User: A proline flanked by two aspartates marks this site on a NIPSNAP domain-containing protein from the PVC group of bacteria. The binder is a nanobody, with each chain numbered sequentially.

Target: MSRIVSIHEYELRPGVDPAEFERAVLRYWGEGRPHLPGLEDRWLLKGIKGHRCGRYAAVWIYRDRVSWEAVWGPPDRPVDRRGYPPEWIAWEEFIGQFLDRDPDRIVFSVYEVCR

Starting nanobody: QVQLVESGGGLVQAGGSLRLSCAASGNIFSFSRMGWYRQTPGSQRELVATIGSSGSNSAGNTNYVDSVKGRFTISGDNAKNTVYLQMSSLKPEDTAVYYCNLRALLAHSGRAYDYWGQGTQVTVSS

Predicted complex (target, then binder):
Amino acid sequence: MSRIVSIHEYELRPGVDPAEFERAVLRYWGEGRPHLPGLEDRWLLKGIKGHRCGRYAAVWIYRDRVSWEAVWGPPDRPVDRRGYPPEWIAWEEFIGQFLDRDPDRIVFSVYEVCR
Amino acid sequence: QVQLVESGGGLVQAGGSLRLSCAASGNIFSFSRMGWYRQTPGSQRELVATIGSSGSNSAGNTNYVDSVKGRFTISGDNAKNTVYLQMSSLKPEDTAVYYCNLRALLAHSGRAYDYWGQGTQVTVSS
Repeated sequence: MSRIVSIHEYELRPGVDPAEFERAVLRYWGEGRPHLPGLEDRWLLKGIKGHRCGRYAAVWIYRDRVSWEAVWGPPDRPVDRRGYPPEWIAWEEFIGQFLDRDPDRIVFSVYEVCR
Repeated sequence: QVQLVESGGGLVQAGGSLRLSCAASGNIFSFSRMGWYRQTPGSQRELVATIGSSGSNSAGNTNYVDSVKGRFTISGDNAKNTVYLQMSSLKPEDTAVYYCNLRALLAHSGRAYDYWGQGTQVTVSS
């Protein structure tokens, strides 16, 4: 079963200290949150070259497609916010304090690992 | 499904004031923008004002079309899932159907979606 990799590219609000953002996220995750079925790992990335140099992304790694779809729905019929896990809603409220929340500046992409 | 319900329109004399409200049913989106658009018959729907999501009662998160700057104020109330348009110094050219808009990024869709209200008529008599 192929892993699913979800990539959330962020833009920080003007005036947010990047080091403070990094510490806050890693502390939040260090407390084991959010808990999601099938979630195996998560990474905070900082760009070191190209378009995303100095910019952040969160990577969310799920065990398989079945686990991911059980949480988020199939790609062509995603759950709306009413169906989000409560811990995901709490995570979005937390992370949103640091982010430019404009829906046209945030990029979410989901990949299935090829073999 | 998100539904948007506008209220507060009506007939008012030039120089008067109205306050439009838009209540969103359903959950508030973390990555979203709300706004007001207006339309007259035979014309395209025109942006009036926008406000960013959650914590969005800050002036830095608002935008207005030039023709309403200084007369209209957009604001939000997160506790009520409601956005407001305070309209002052109204002019006959402000006469239109006013539509509430929510543009929101769903966590796993990869794109933002637009939701629209049914519209509320504002008529400004001279």

How does it sit?

Reply: The nanobody's CDR1 runs past target R81, E92 and R101 to that acidic stretch, D102 to D104. CDR3 reaches from there to the target's aromatic W72, Y84 and F108. All structures and binding effects here are computed, judged from modelled interfaces rather than measured. Each mutant changes the baseline, the best nanobody so far.

User: Would swapping the baseline for the L105P mutant improve our hit?

Reply: No, it is a predicted setback. In CDR3, L105 rests against target P103, I106 and F108, while proline reaches only F108. Binder S32 also loses its backbone hydrogen bond to target R101. Proline's short, rigid ring probably covers this hydrophobic patch less well, so leucine stays.

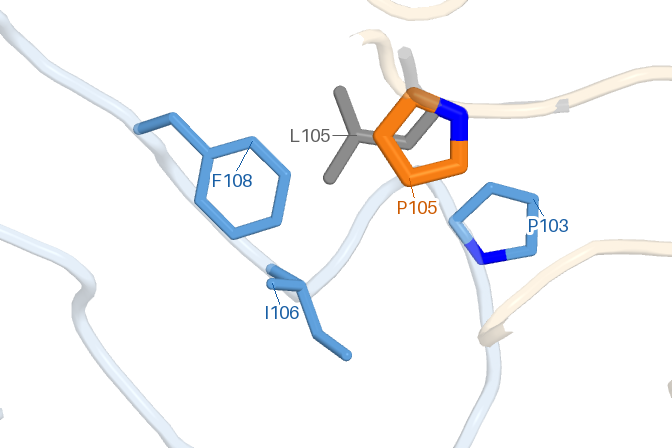
L105P near target P103, I106 and F108, with the old side chain gray, the new one orange and target residues blue. The close-ups each come from a single predicted structure, whose polar contacts are dashed; the text follows the consensus of the predictions, so the two can differ.

User: Does S32A reduce affinity?

Reply: No, predicted affinity is about the same. This CDR1 residue bonds to target R101 backbone to backbone, and alanine does likewise, so the serine hydroxyl seems dispensable. The baseline stays.

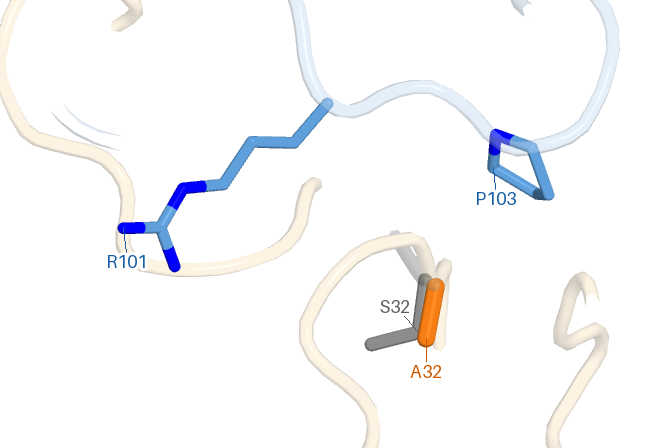
S32A beside target R101 and P103.

User: Is the mutant with S32V and L105P a poorer binder?

Reply: Yes, far poorer by prediction. The model cannot place it reliably, so there are no new contacts to read. L105P is already unfavorable alone, and branched valine may add crowding beside target R101.

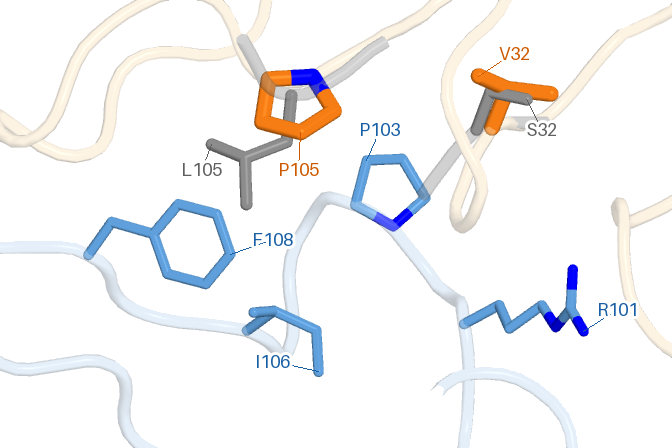
S32V and L105P laid onto the earlier pose, near target R101, P103, I106 and F108.

User: Does H108G undermine what the baseline does well?

Reply: No, it is predicted to build on it. H108 in CDR3 leans on target W72. Glycine only grazes W68, W72, P78 and Y84, while binder S109 gains contact with target P78. Removing the side chain may let the loop settle more comfortably among the aromatic rings. This becomes the baseline.

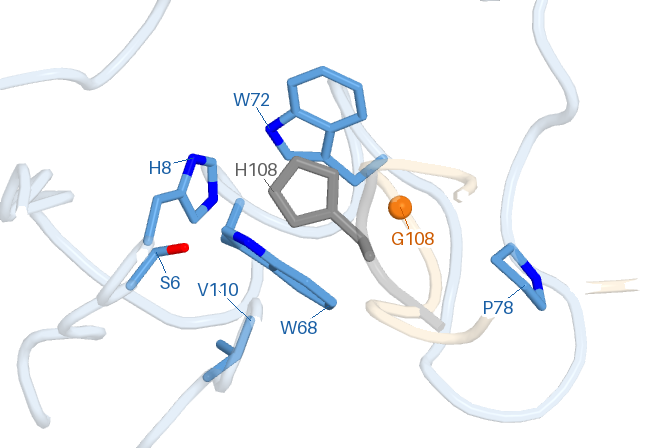
H108G near target W68, W72 and P78.

User: How do S32L and R33P together change affinity?

Reply: They probably lower it greatly, and no dependable pose emerges. In the baseline, R33 of CDR1 forms salt bridges with target D102 and D104. Proline has no charge for those and constrains the backbone, while leucine adds bulk next door. Either could be responsible.

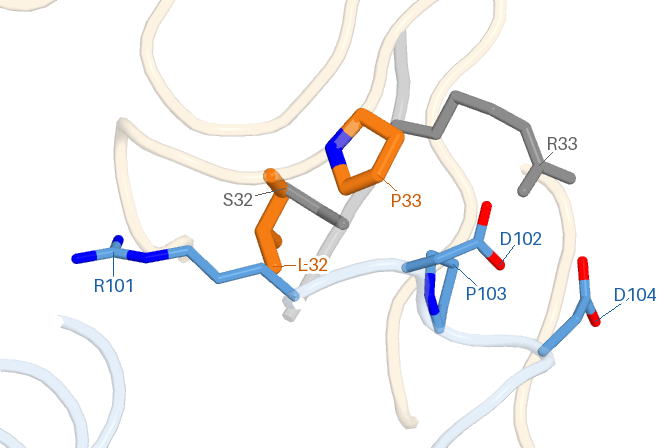
S32L and R33P laid onto the earlier pose, beside target R101 through D104.

User: Suppose L105W and A107S were present. Would the nanobody bind more poorly?

Reply: No, it is expected to bind better. Tryptophan covers the same target residues as leucine, P103, I106 and F108, with a broader surface. Further along CDR3, A107 sits among target W72, Y84, W88 and F108, its backbone bonded to Y84. Serine loses the F108 contact but adds hydrogen bonds to W88 and E92, plausibly satisfying polar groups with little added bulk. Binder S30 also gains a bond to the backbone of target E93. Neither mutation can take sole credit, and both join the baseline.

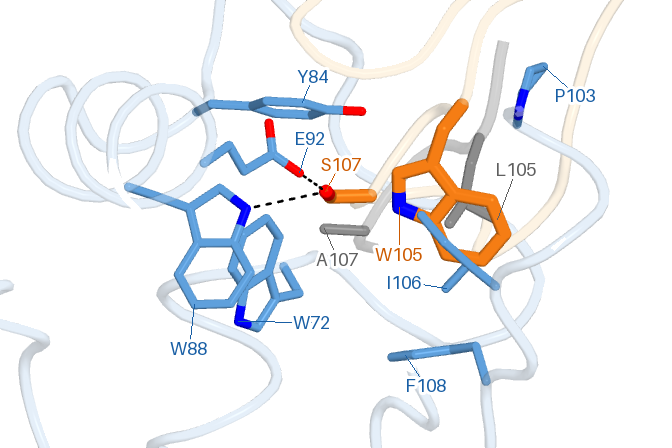
L105W and A107S among target W72, Y84, W88, E92, P103, I106 and F108.

User: Would switching to the S32D mutant improve our hit?

Reply: No, it is a large predicted setback, with no trustworthy placement. Serine holds the backbone of target R101, close to D102 and D104. Aspartate may be too big there, repelled by those acids, or both.

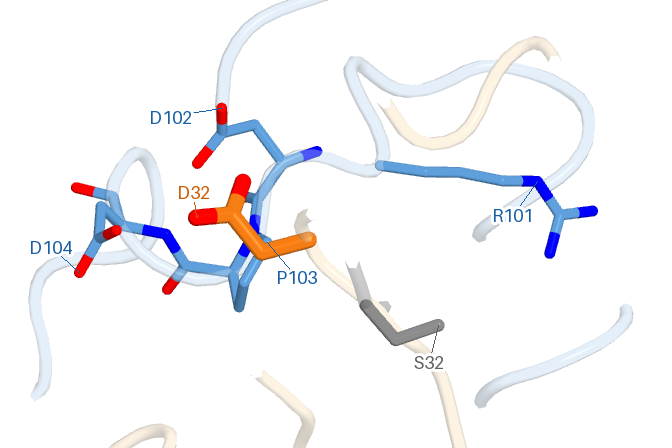
S32D laid onto the earlier pose, beside target R101 through D104.

User: Do R33N and R103Q reduce affinity?

Reply: Yes, the prediction drops sharply and the pose becomes uncertain. Binder R33 pairs with target D102 and D104, and binder R103, in CDR3, also pairs with D104. Neutral amides cannot form salt bridges, which suggests this stretch needs positive charge, though the two mutations are not separated.

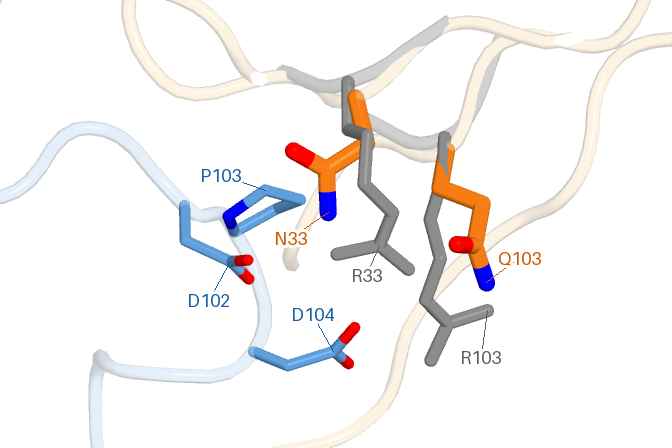
R33N and R103Q laid onto the earlier pose, facing target D102, P103 and D104.

User: Is the mutant with S56L and S58D a poorer binder?

Reply: No, it is modelled as equivalent. These CDR2 positions make no consistent contact with the target before or after, which probably explains the tolerance. The baseline keeps its serines.

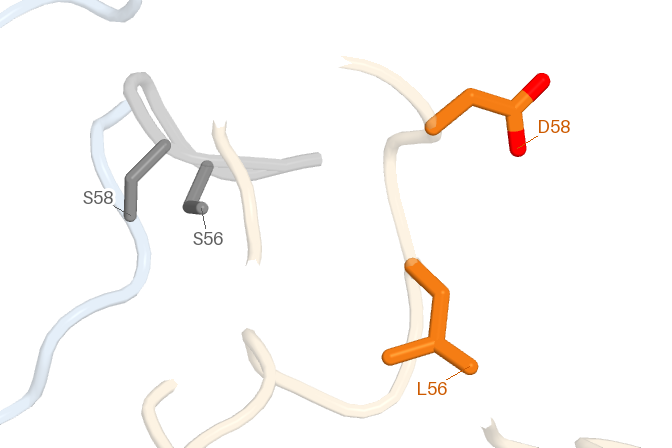
S56L and S58D, with the old binder laid onto the new pose and no target residue close enough to draw.

User: Do R103Y and S107F undermine the baseline?

Reply: Yes, severely, in the prediction. Tyrosine still touches target P103, but its link to D104 goes from a salt bridge to a hydrogen bond. Phenylalanine lies against target H8, W88, E92 and F108, giving up serine's hydrogen bonds to W88 and E92. Both lose polar interactions, so either may contribute.

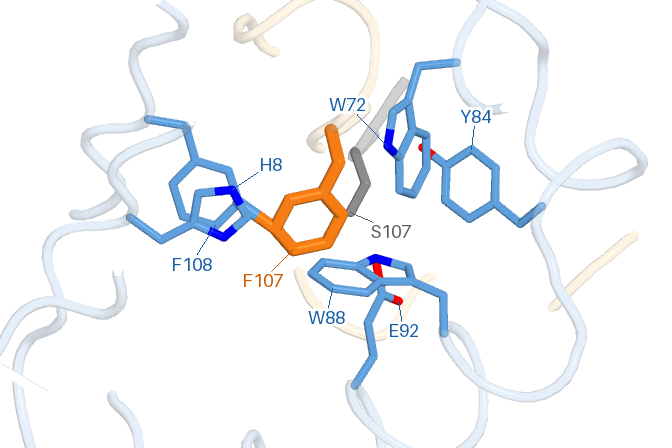
S107F among target H8, W72, Y84, W88, E92 and F108.

User: How do N27Q and R103W change affinity?

Reply: They probably lower it a great deal. In CDR1, glutamine keeps asparagine's contact with target R81 and adds a bond to its backbone. Tryptophan, like tyrosine, touches target P103 and offers D104 only a neutral hydrogen bond. The lost charge is the likelier cause, although it is not isolated.

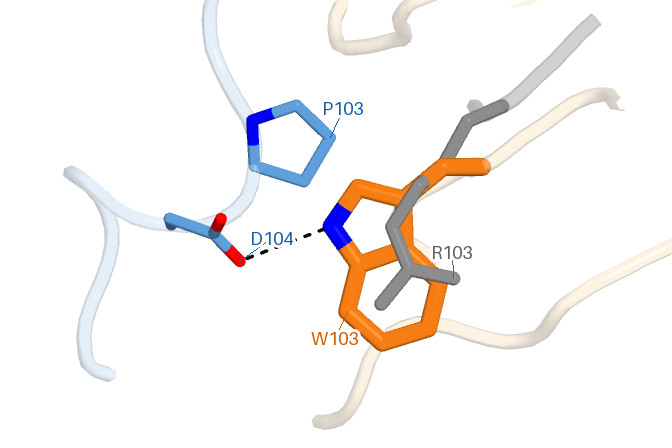
R103W against target P103 and D104.

User: Suppose S32R and S107R were present. Would binding be poorer?

Reply: Yes, it is expected to be much poorer. R32 keeps the backbone bond to target R101 but gains no salt bridge. R107 lies among the target's aromatic rings without serine's hydrogen bonds to W88 and E92, and binder S30 loses its hold on target E92 and E93. Added positive charge apparently finds no partner at either position.

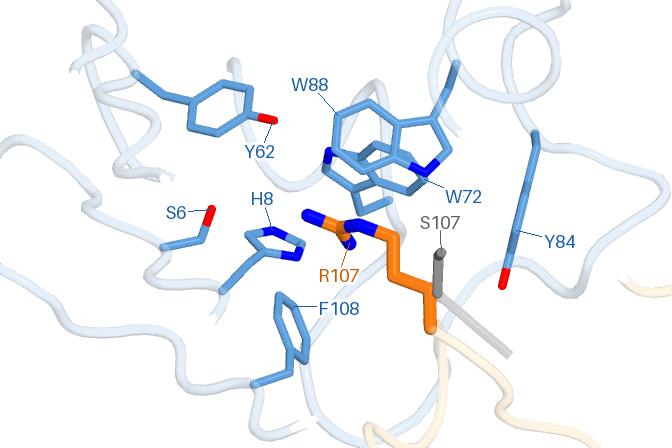
S107R among target Y62, W72, Y84, W88 and F108.

User: Would adopting F31D and S32W improve our hit?

Reply: No, they are a major predicted setback. F31 in CDR1 nestles against target E92, G96, L99, R101 and I106. Aspartate forms a salt bridge with R101 and still touches I106, but leaves the rest. W32 loses the backbone bond to R101, and binder residues 27 to 29 let go of target R81. The new salt bridge does not appear to cover those losses.

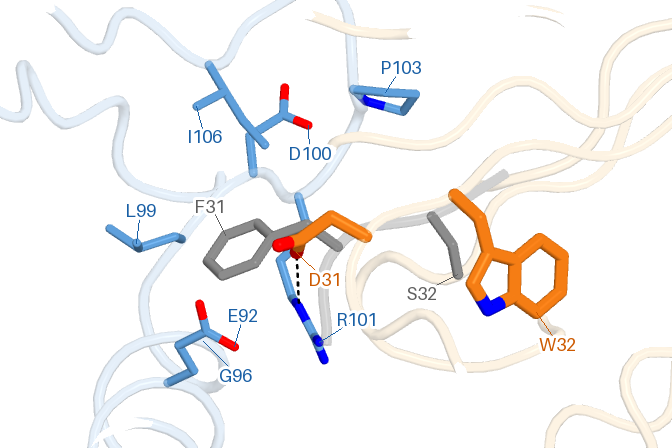
F31D and S32W near target E92, G96, L99, R101, P103 and I106.

User: Does S107R alone reduce affinity?

Reply: Yes, predicted affinity falls steeply. Arginine touches target W72 and Y84 but loses serine's hydrogen bonds to Y84, W88 and E92. The nanobody shifts, and its N27 and F29 leave target R81. This mutation suffices to do the damage, probably because the pocket poorly accommodates a long, charged side chain.

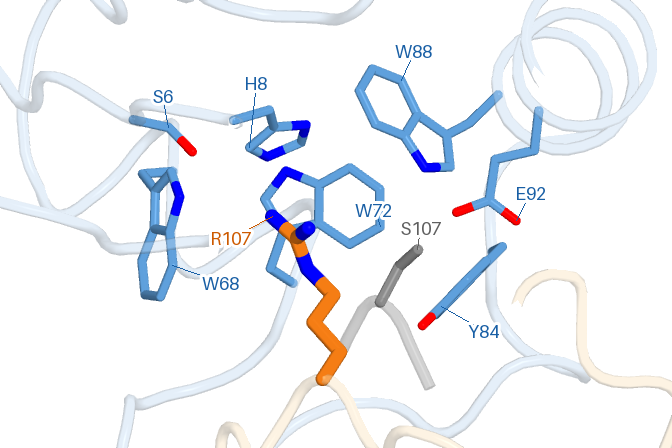
S107R near target W72, Y84, W88 and E92.

User: Is the mutant with F31E and S107K a poorer binder?

Reply: Yes, far poorer in the model. Glutamate gives up phenylalanine's contacts with target G96 and L99 and brings negative charge close to E92. Lysine keeps the backbone bond to target Y84 but not the bonds to W88 and E92. The pose moves again, and both residues look ill suited to their surroundings.

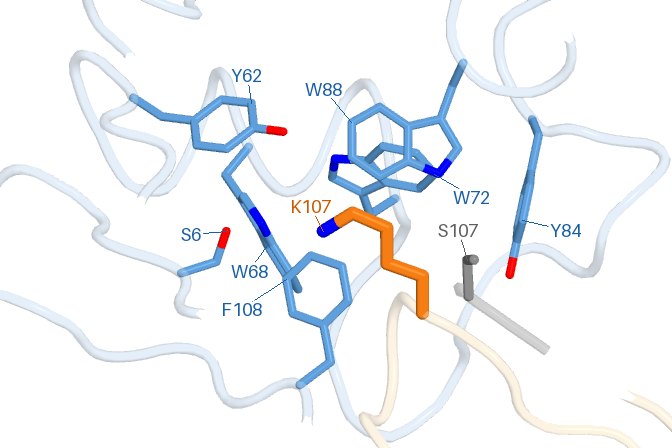
S107K among target W68, W72, Y84, W88 and F108.

User: Do S32N and G110P undermine the baseline?

Reply: Yes, heavily, by prediction. N32 merely brushes target R101 and P103, without the backbone bond. In CDR3, glycine's faint contact with target F108 disappears with proline, and binder S107 loses touch with target W72. Crowding in CDR1 or stiffening of CDR3 could be at work.

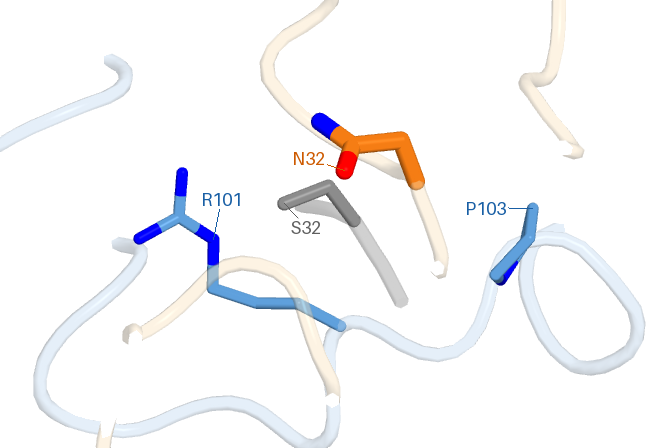
S32N beside target R101 and P103.

User: How do F31D and N57M change affinity?

Reply: They probably lower it drastically, leaving no reliable pose. N57 in CDR2 has no lasting target contact, so suspicion falls on losing the F31 ring from beside target L99 and I106. That fits the other mutants with an acid at 31, though each carries a second mutation.

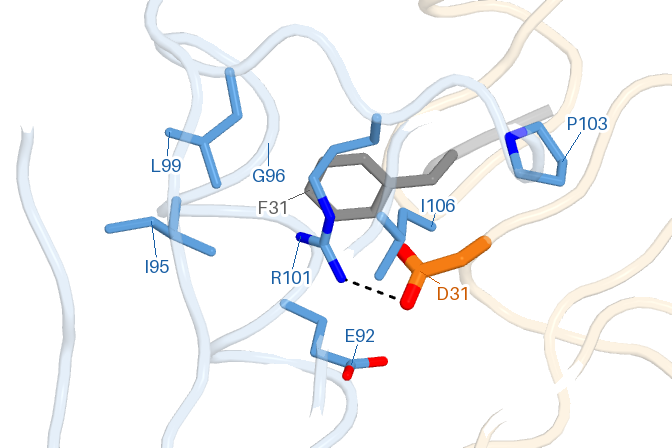
F31D laid onto the earlier pose, near target E92, G96, L99, R101 and I106.

User: Suppose G52I and S54G were present. Would the nanobody become a poorer binder?

Reply: No, a better one is predicted. G52 in CDR2 makes no regular contact, whereas isoleucine settles against target R101 and D102. Position 54 only skims R101 as either serine or glycine, and binder N27 loses contact with target R81. The added packing from isoleucine is the likelier benefit, but the mutations come as a pair. Both enter the baseline.

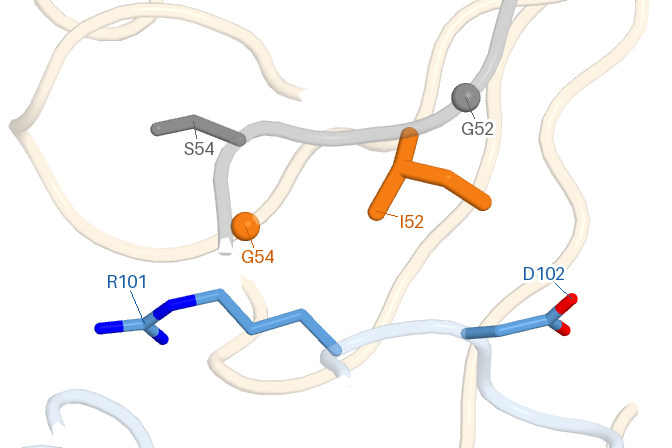
G52I and S54G beside target R101 and D102.

User: Which design comes out best overall?

Reply: The one carrying G52I, S54G, L105W, A107S and H108G. It is predicted to bind far better than the start, with a confidently modelled interface.

Final nanobody: QVQLVESGGGLVQAGGSLRLSCAASGNIFSFSRMGWYRQTPGSQRELVATIISGGSNSAGNTNYVDSVKGRFTISGDNAKNTVYLQMSSLKPEDTAVYYCNLRAWLSGSGRAYDYWGQGTQVTVSS

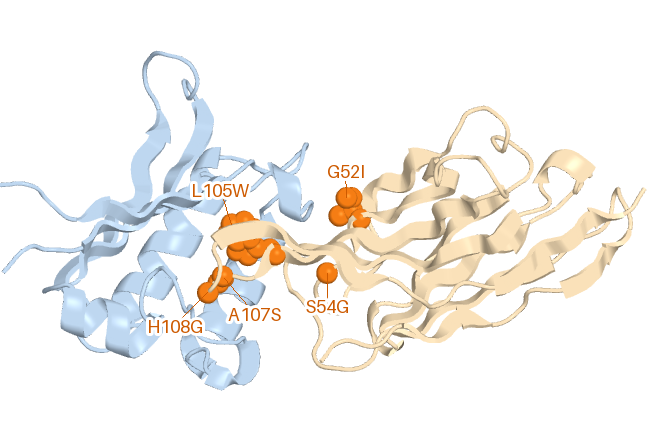
The final complex, with the target pale blue, the binder pale orange and side chains that differ from the start as orange spheres.

User: What does this target want from a binder?

Reply: The predictions favor arginines at binder positions 33 and 103, facing target D102 and D104, and hydrophobic cover on either side: phenylalanine at 31 against target L99 and I106, and a large residue such as tryptophan at 105 over target P103, I106 and F108. Isoleucine at 52, paired with glycine at 54, extends the interface along target R101 and D102.

Elsewhere they favor small residues: serine or alanine at binder 32, with its backbone bonded to target R101, serine at 107 to bond with target W88 and E92, and glycine at 108. Binder positions 56 and 58 appear tolerant.

They argue against proline at binder 105, aspartate at 32 and arginine at 107. With less certainty, since the evidence comes from paired mutations, they also disfavor other large residues at 32 or 107, acids at 31, and loss of the positive charges at 33 and 103.